# Shaping a minibinder against a bacterial cupin

The binder covers a stretch of β-strands and loops on a bacterial cupin domain-containing protein. This surface combines a hydrophobic patch with several arginines, and the 76-residue minibinder meets it with two helices and their connecting loop. All structures and changes in binding described here come from computation, not experiment.

Target sequence: MKGGNPMEAKTFEVKTPLLTGGRSIMPLARTDLVSVGLNFYSPGRKNSLHTHPGEDHAFVVLDGQVTFYDKDDNATVLKKGQGIMLPEGWYYRFENTGARPLALLRFSAWKQGRKIARVEATGRTRGEDATEYEHVDGTPVEGQYWELS

Starting binder: DDEDDDDDDELTEEEIAEYLLEFLEWVEEFKSEDDEPVTPSQVRAFMYQLQLQYKLSPKQFRRVYRAALKAWKELQ

Each variant is built on the best design so far and compared with it. Edits always refer to binder residues.

## The connecting loop and its flanking helices

The first variant is E18R + E36D. Binder Glu18 only grazes the target, while Glu36 forms a salt bridge with target Arg23 and a hydrogen bond with His135. The pair is predicted to be harmless but brings no gain, so the starting design stays. Asp36 keeps both bonds, suggesting that a shorter acid serves here too.

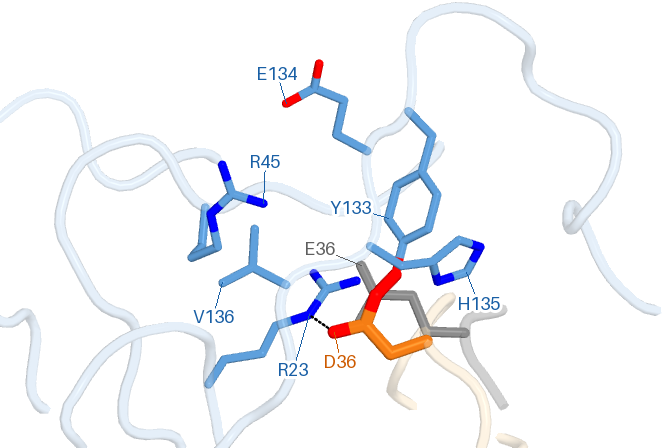
E36D near target Arg23, Tyr133 and His135, with the old side chain gray, the new one orange and target residues blue. Throughout, dashed lines are the polar contacts of just the one model drawn; the text goes by what most predictions agree on, which may be fewer bonds.

Q49I + L52N alters helix 2, where Gln49 hydrogen-bonds to target Thr16 and the Lys15 backbone, and Leu52 rests on target Lys15 and Tyr145. The modelled interaction gets much weaker. Ile49 still packs but cannot make side-chain hydrogen bonds, and Asn52 trades its packing for a bond to target Glu13. Either loss could be responsible.

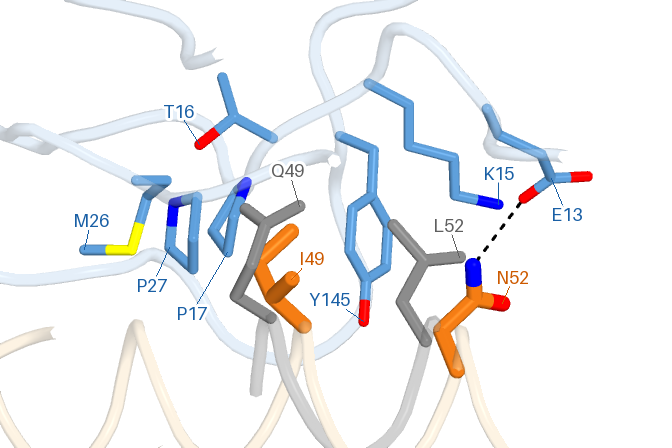
Q49I + L52N beside target Lys15, Thr16 and Tyr145.

In E25W + D34E, the outgoing Glu25 lies against target Arg30, and Asp34 pairs with target Arg23 while touching Ile25. This variant is a better predicted binder, and both edits are carried forward. Trp25 lays a broad ring against Arg30, and the longer Glu34 adds a hydrogen bond to target Tyr41. Both plausibly improve the fit.

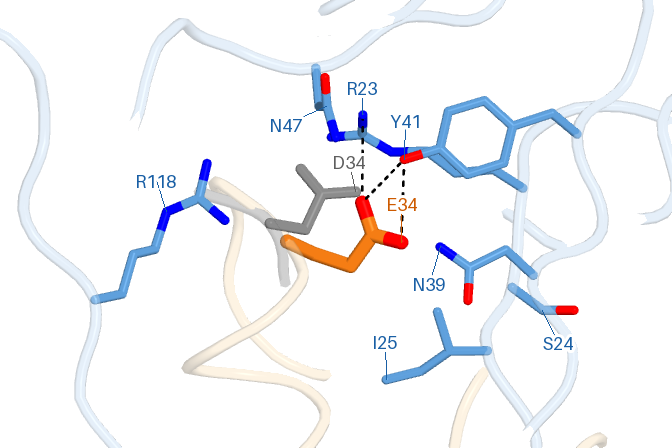
D34E among target Arg23, Ile25 and Tyr41.

E36R + Y48D replaces the acid paired with target Arg23 and a tyrosine lying on target Pro140 and Glu142. By the model, the result is far less likely to bind. Arg36 reaches target Asp137 but sits close to the like-charged Arg23, and Asp48 gives up the ring's contacts. Repulsion and lost packing may both contribute.

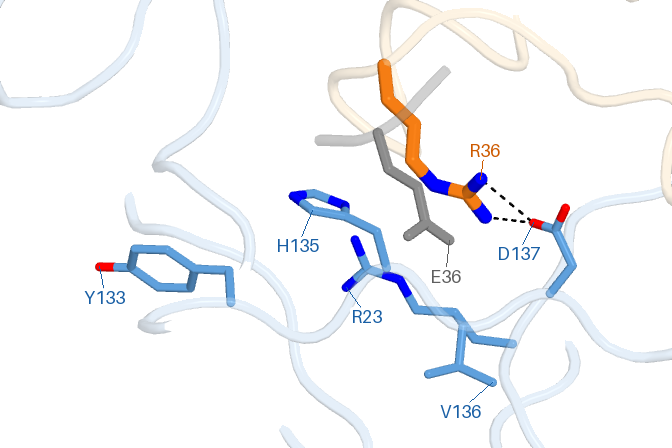
E36R near target Arg23 and Asp137.

E22K + F30D removes Glu22's salt bridge to target Arg30 and Phe30's contact with target Ile25. The change is predicted to be harmful. Lys22 is left almost free, and Asp30 pairs with target Arg23, whose bridge to binder Glu34 disappears. The new charge pair probably does not repay the lost hydrophobic cover.

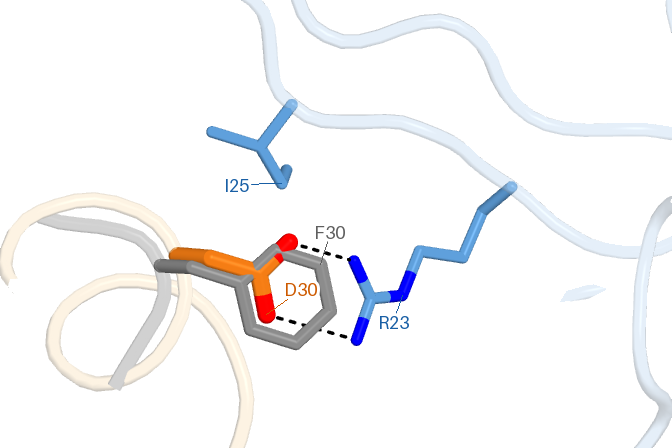
F30D beside target Arg23 and Ile25.

E22Q + A45D also alters the partner of target Arg30, along with a small alanine against target Pro140. The modelled interaction weakens sharply. The binder shifts, Gln22 meets target Pro27, and Asp45 lands near target Asp137. Placing two acids together is a likely cost.

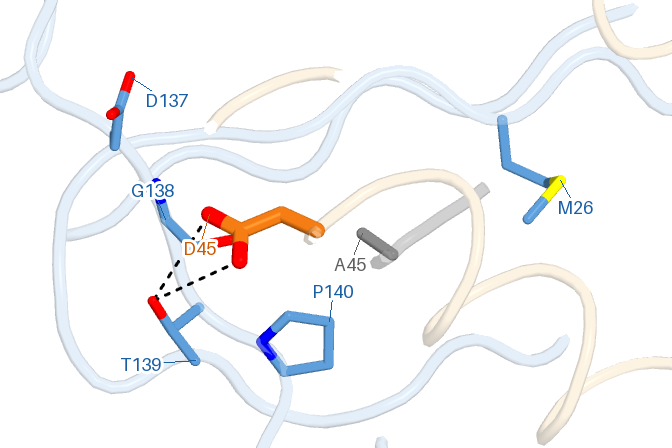
A45D near target Asp137, Thr139 and Pro140.

## The helix faces and loop residues

E29R + Q49E changes Glu29, which bridges to target Arg106, and Gln49, which now bonds to the target backbone at Lys15 and Pro27. Predicted binding is about the same, and the edits are not kept. Arg29 finds target Glu55 and Ser108, perhaps offsetting its closeness to Arg106. Glu49 still packs on target Met26 and bonds to Thr16.

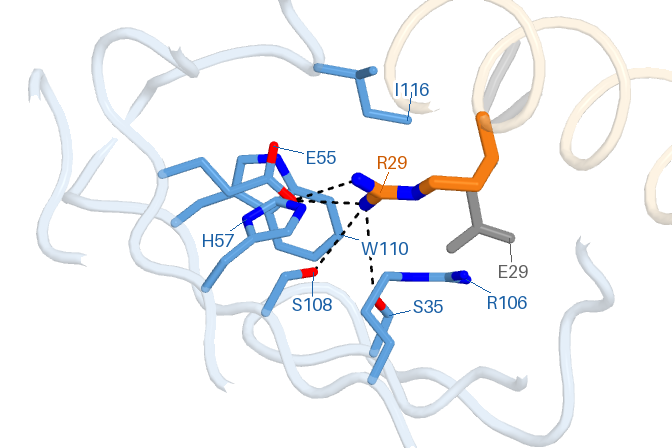
E29R among target Glu55, Arg106 and Ser108.

E28F + R44Y puts aromatic rings in place of Glu28, which brushes target Ile116, and Arg44, which lies on target Pro140. This is a much poorer predicted binder. The new residues touch the same partners, and although binder Trp26 leaves target Met26, the contacts do not explain so large a drop.

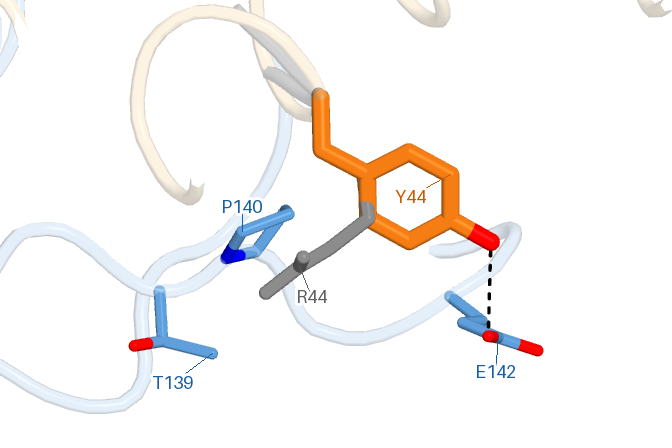
R44Y beside target Pro140 and Glu142.

With E34R + R44N, the residues replaced are Glu34, bonded to target Arg23 and Tyr41, and again Arg44 on target Pro140. The pair is predicted to be very harmful. Arg34 brings positive charge up to Arg23 and leaves target Ile25, while Asn44 hardly reaches the proline. Repulsion and thinner packing are plausible causes.

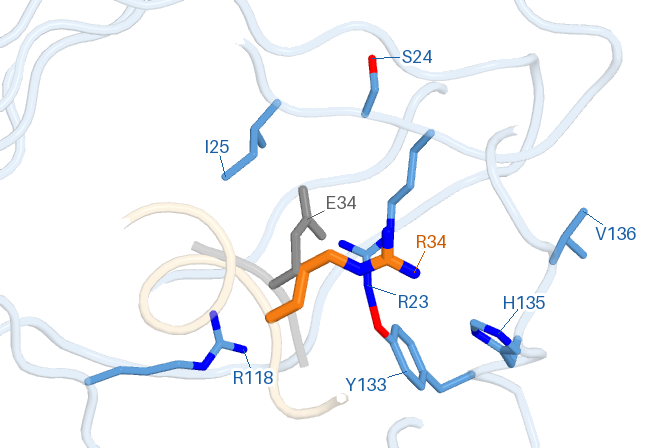
E34R near target Arg23 and Ile25.

E33W + D35E concerns Glu33, bonded to target His57 and Arg106, and Asp35, bonded to target Arg23 and Ser48. The modelled interaction gets weaker. Trp33 packs widely but loses both bonds, and Glu35 turns toward target Arg118, close to the acidic Glu120. Extra bulk apparently does not make up for the disturbed polar network.

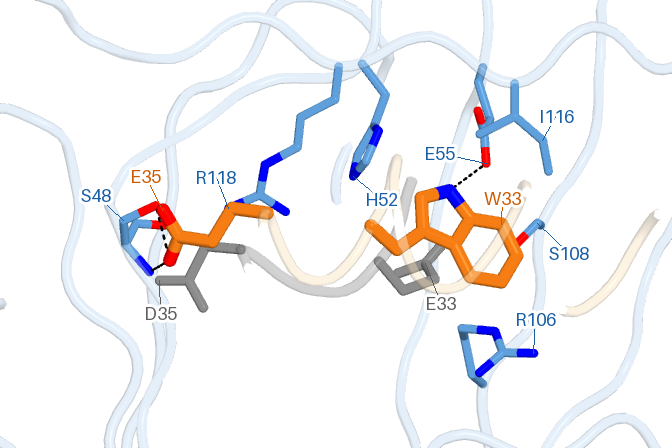
E33W + D35E among target Ser48, Glu55, Arg106 and Arg118.

E22Q + Q49N neutralizes the acid facing target Arg30 and shortens the amide bonded to the target backbone at Lys15 and Pro27. The model shows essentially no change, and neither edit is adopted. Gln22 makes almost no contact, while Asn49 keeps the Pro27 bond. The Arg30 bridge therefore seems dispensable, which points to A45D as the likelier problem in E22Q + A45D.

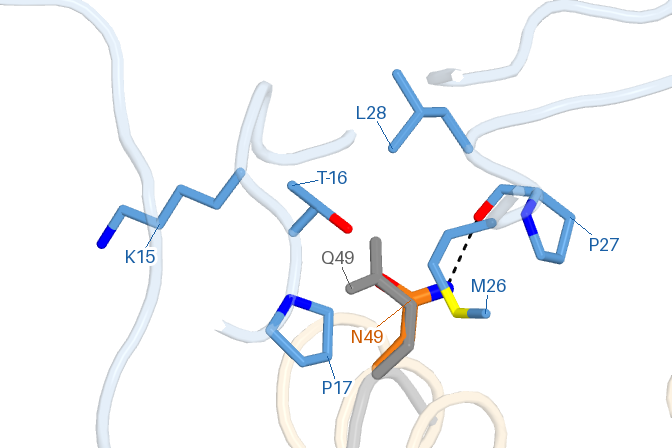
Q49N near target Lys15, Met26 and Pro27.

E34V + Q49N combines the same shortening of Gln49 with replacement of Glu34, the partner of target Arg23 and Tyr41. The variant is more likely to bind, by the model, and becomes the best design so far. Val34 packs on target Arg23 and Ile25 without a salt bridge, and Asn49 again holds the Pro27 backbone. Since Q49N brought no gain alongside E22Q, valine's hydrophobic fit may be the main benefit, though it is never tested alone.

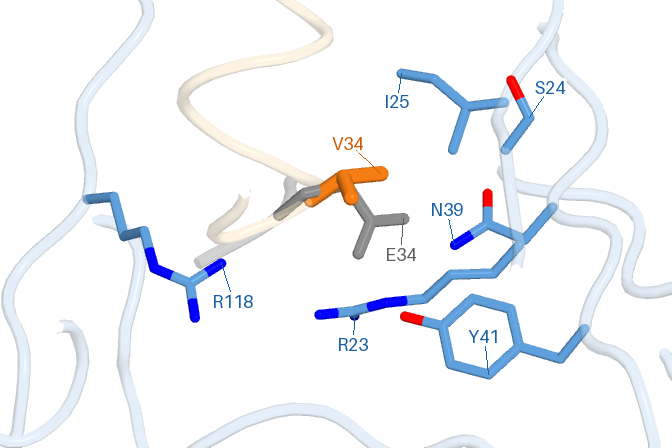
E34V beside target Arg23 and Ile25.

## Around the end of helix 1

E33S + Q42Y changes Glu33, which packs on target Ile25 and bonds to His57, and Gln42, which bonds to target Ser24 and the Arg23 backbone. Predicted binding falls steeply. Ser33 bonds to target Arg106 but loses the packing and the His57 bond. Tyr42 gains contacts around target Gly138, so the underfilled site at binder position 33 is a reasonable suspect.

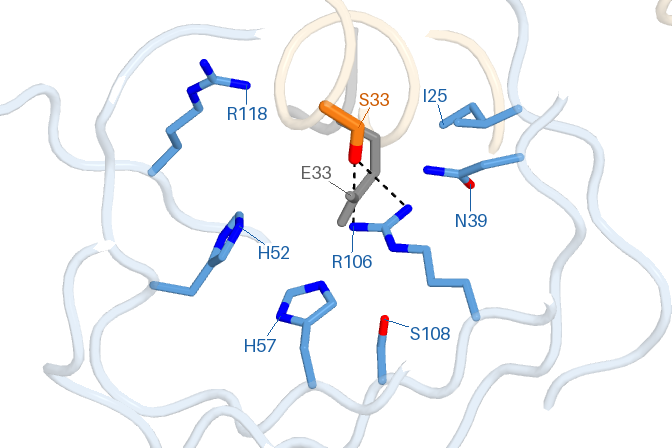
E33S among target Ile25, His57 and Arg106.

F30N + E36P replaces the ring on target Ile25 and an acid that now bridges target Arg23 and Arg45. The design is a far poorer predicted binder. Asn30 scarcely meets Ile25, and Pro36 has no lasting contact. Losing a hydrophobic and an electrostatic anchor together probably accounts for this.

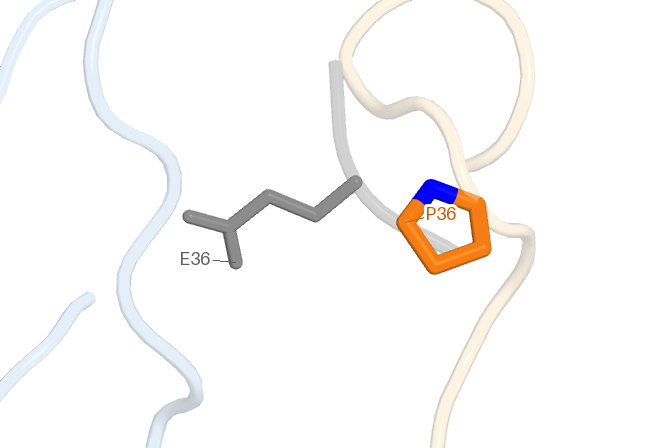
E36P, with the old binder laid onto the new pose and no target residue close enough to draw.

In S32Q + E36L, the outgoing Ser32 bonds through its backbone to target Arg118, and Glu36 holds target Arg23 and Arg45. The edits are predicted to be harmful. Gln32 keeps the backbone bond and adds packing on target Ile116, but Leu36 only skims Arg23. The missing acid is the more evident explanation.

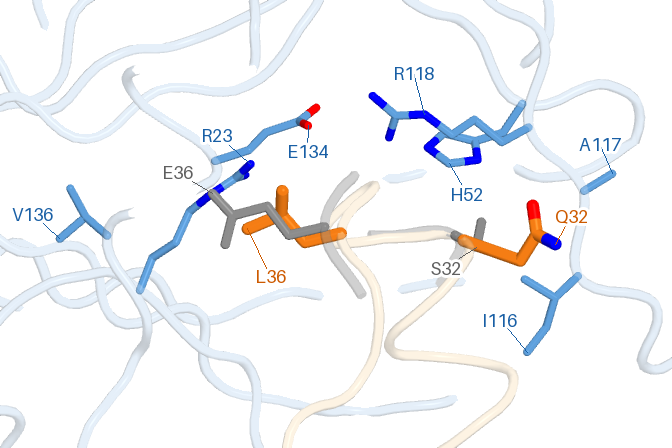
S32Q + E36L near target Arg23, Ile116 and Arg118.

E28Q + E29W alters Glu28, barely in reach of target Ile116, and Glu29, paired with target Arg106. By the model, binding becomes less likely. Gln28 has no stable partner, and Trp29 lies on target Ile25 and Arg106. Unlike the earlier arginine, tryptophan finds no polar bonds to replace the salt bridge, which may explain the decline.

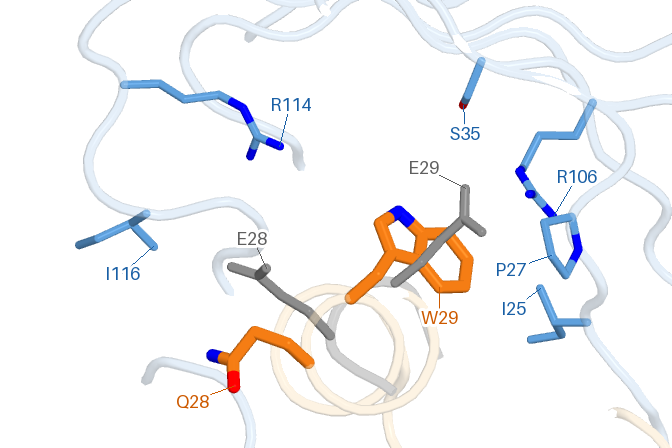
E28Q + E29W near target Ile25, Arg106 and Ile116.

E33D + Q53E shortens the acid bonded to target His57 and adds charge to Gln53, which bonds to the backbone of target Glu13. The modelled interaction gets far weaker. Asp33 bonds to target Asn39 instead, and Glu53 loses steady contact. Shorter reach and repulsion from Glu13 could both matter.

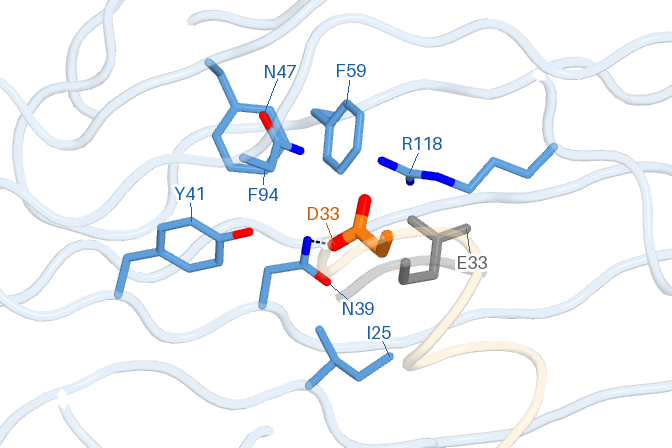
E33D among target Ile25, Asn39 and Tyr41.

## The whole interface

The best design overall is the one reached with E34V + Q49N. Relative to the start it carries E25W + D34V + Q49N, and it is a far better predicted binder with a confidently modelled interface.

Final binder: DDEDDDDDDELTEEEIAEYLLEFLWWVEEFKSEVDEPVTPSQVRAFMYNLQLQYKLSPKQFRRVYRAALKAWKELQ

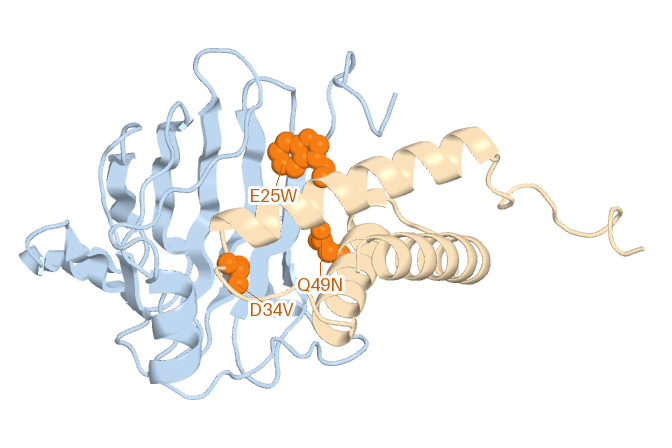
The final complex, with the target pale blue, the binder pale orange and side chains that differ from the start as orange spheres.

## What this target wants

Because the edits come in pairs, single-position preferences are inferences. The predictions favor hydrophobic cover over target Ile25 from binder Phe30 and Val34, with Trp25 against target Arg30. They also favor an acid at binder position 36 for target Arg23, Asp35 beside it, and the full length of Glu33 to reach target His57. Binder position 29 seems to need polar bonds, supplied by either glutamate or arginine.

On helix 2, the predictions favor keeping Arg44, Ala45 and Tyr48 over target Pro140, and Leu52 against target Tyr145. Binder positions 42, 49 and 53 suit amides that bond to the target backbone, although position 49 also tolerates glutamate.

The predictions argue against positive charge at binder positions 34 and 36 near target Arg23, acids at positions 45 and 53 near target Asp137 and Glu13, and small polar replacements for Phe30, Tyr48 or Leu52.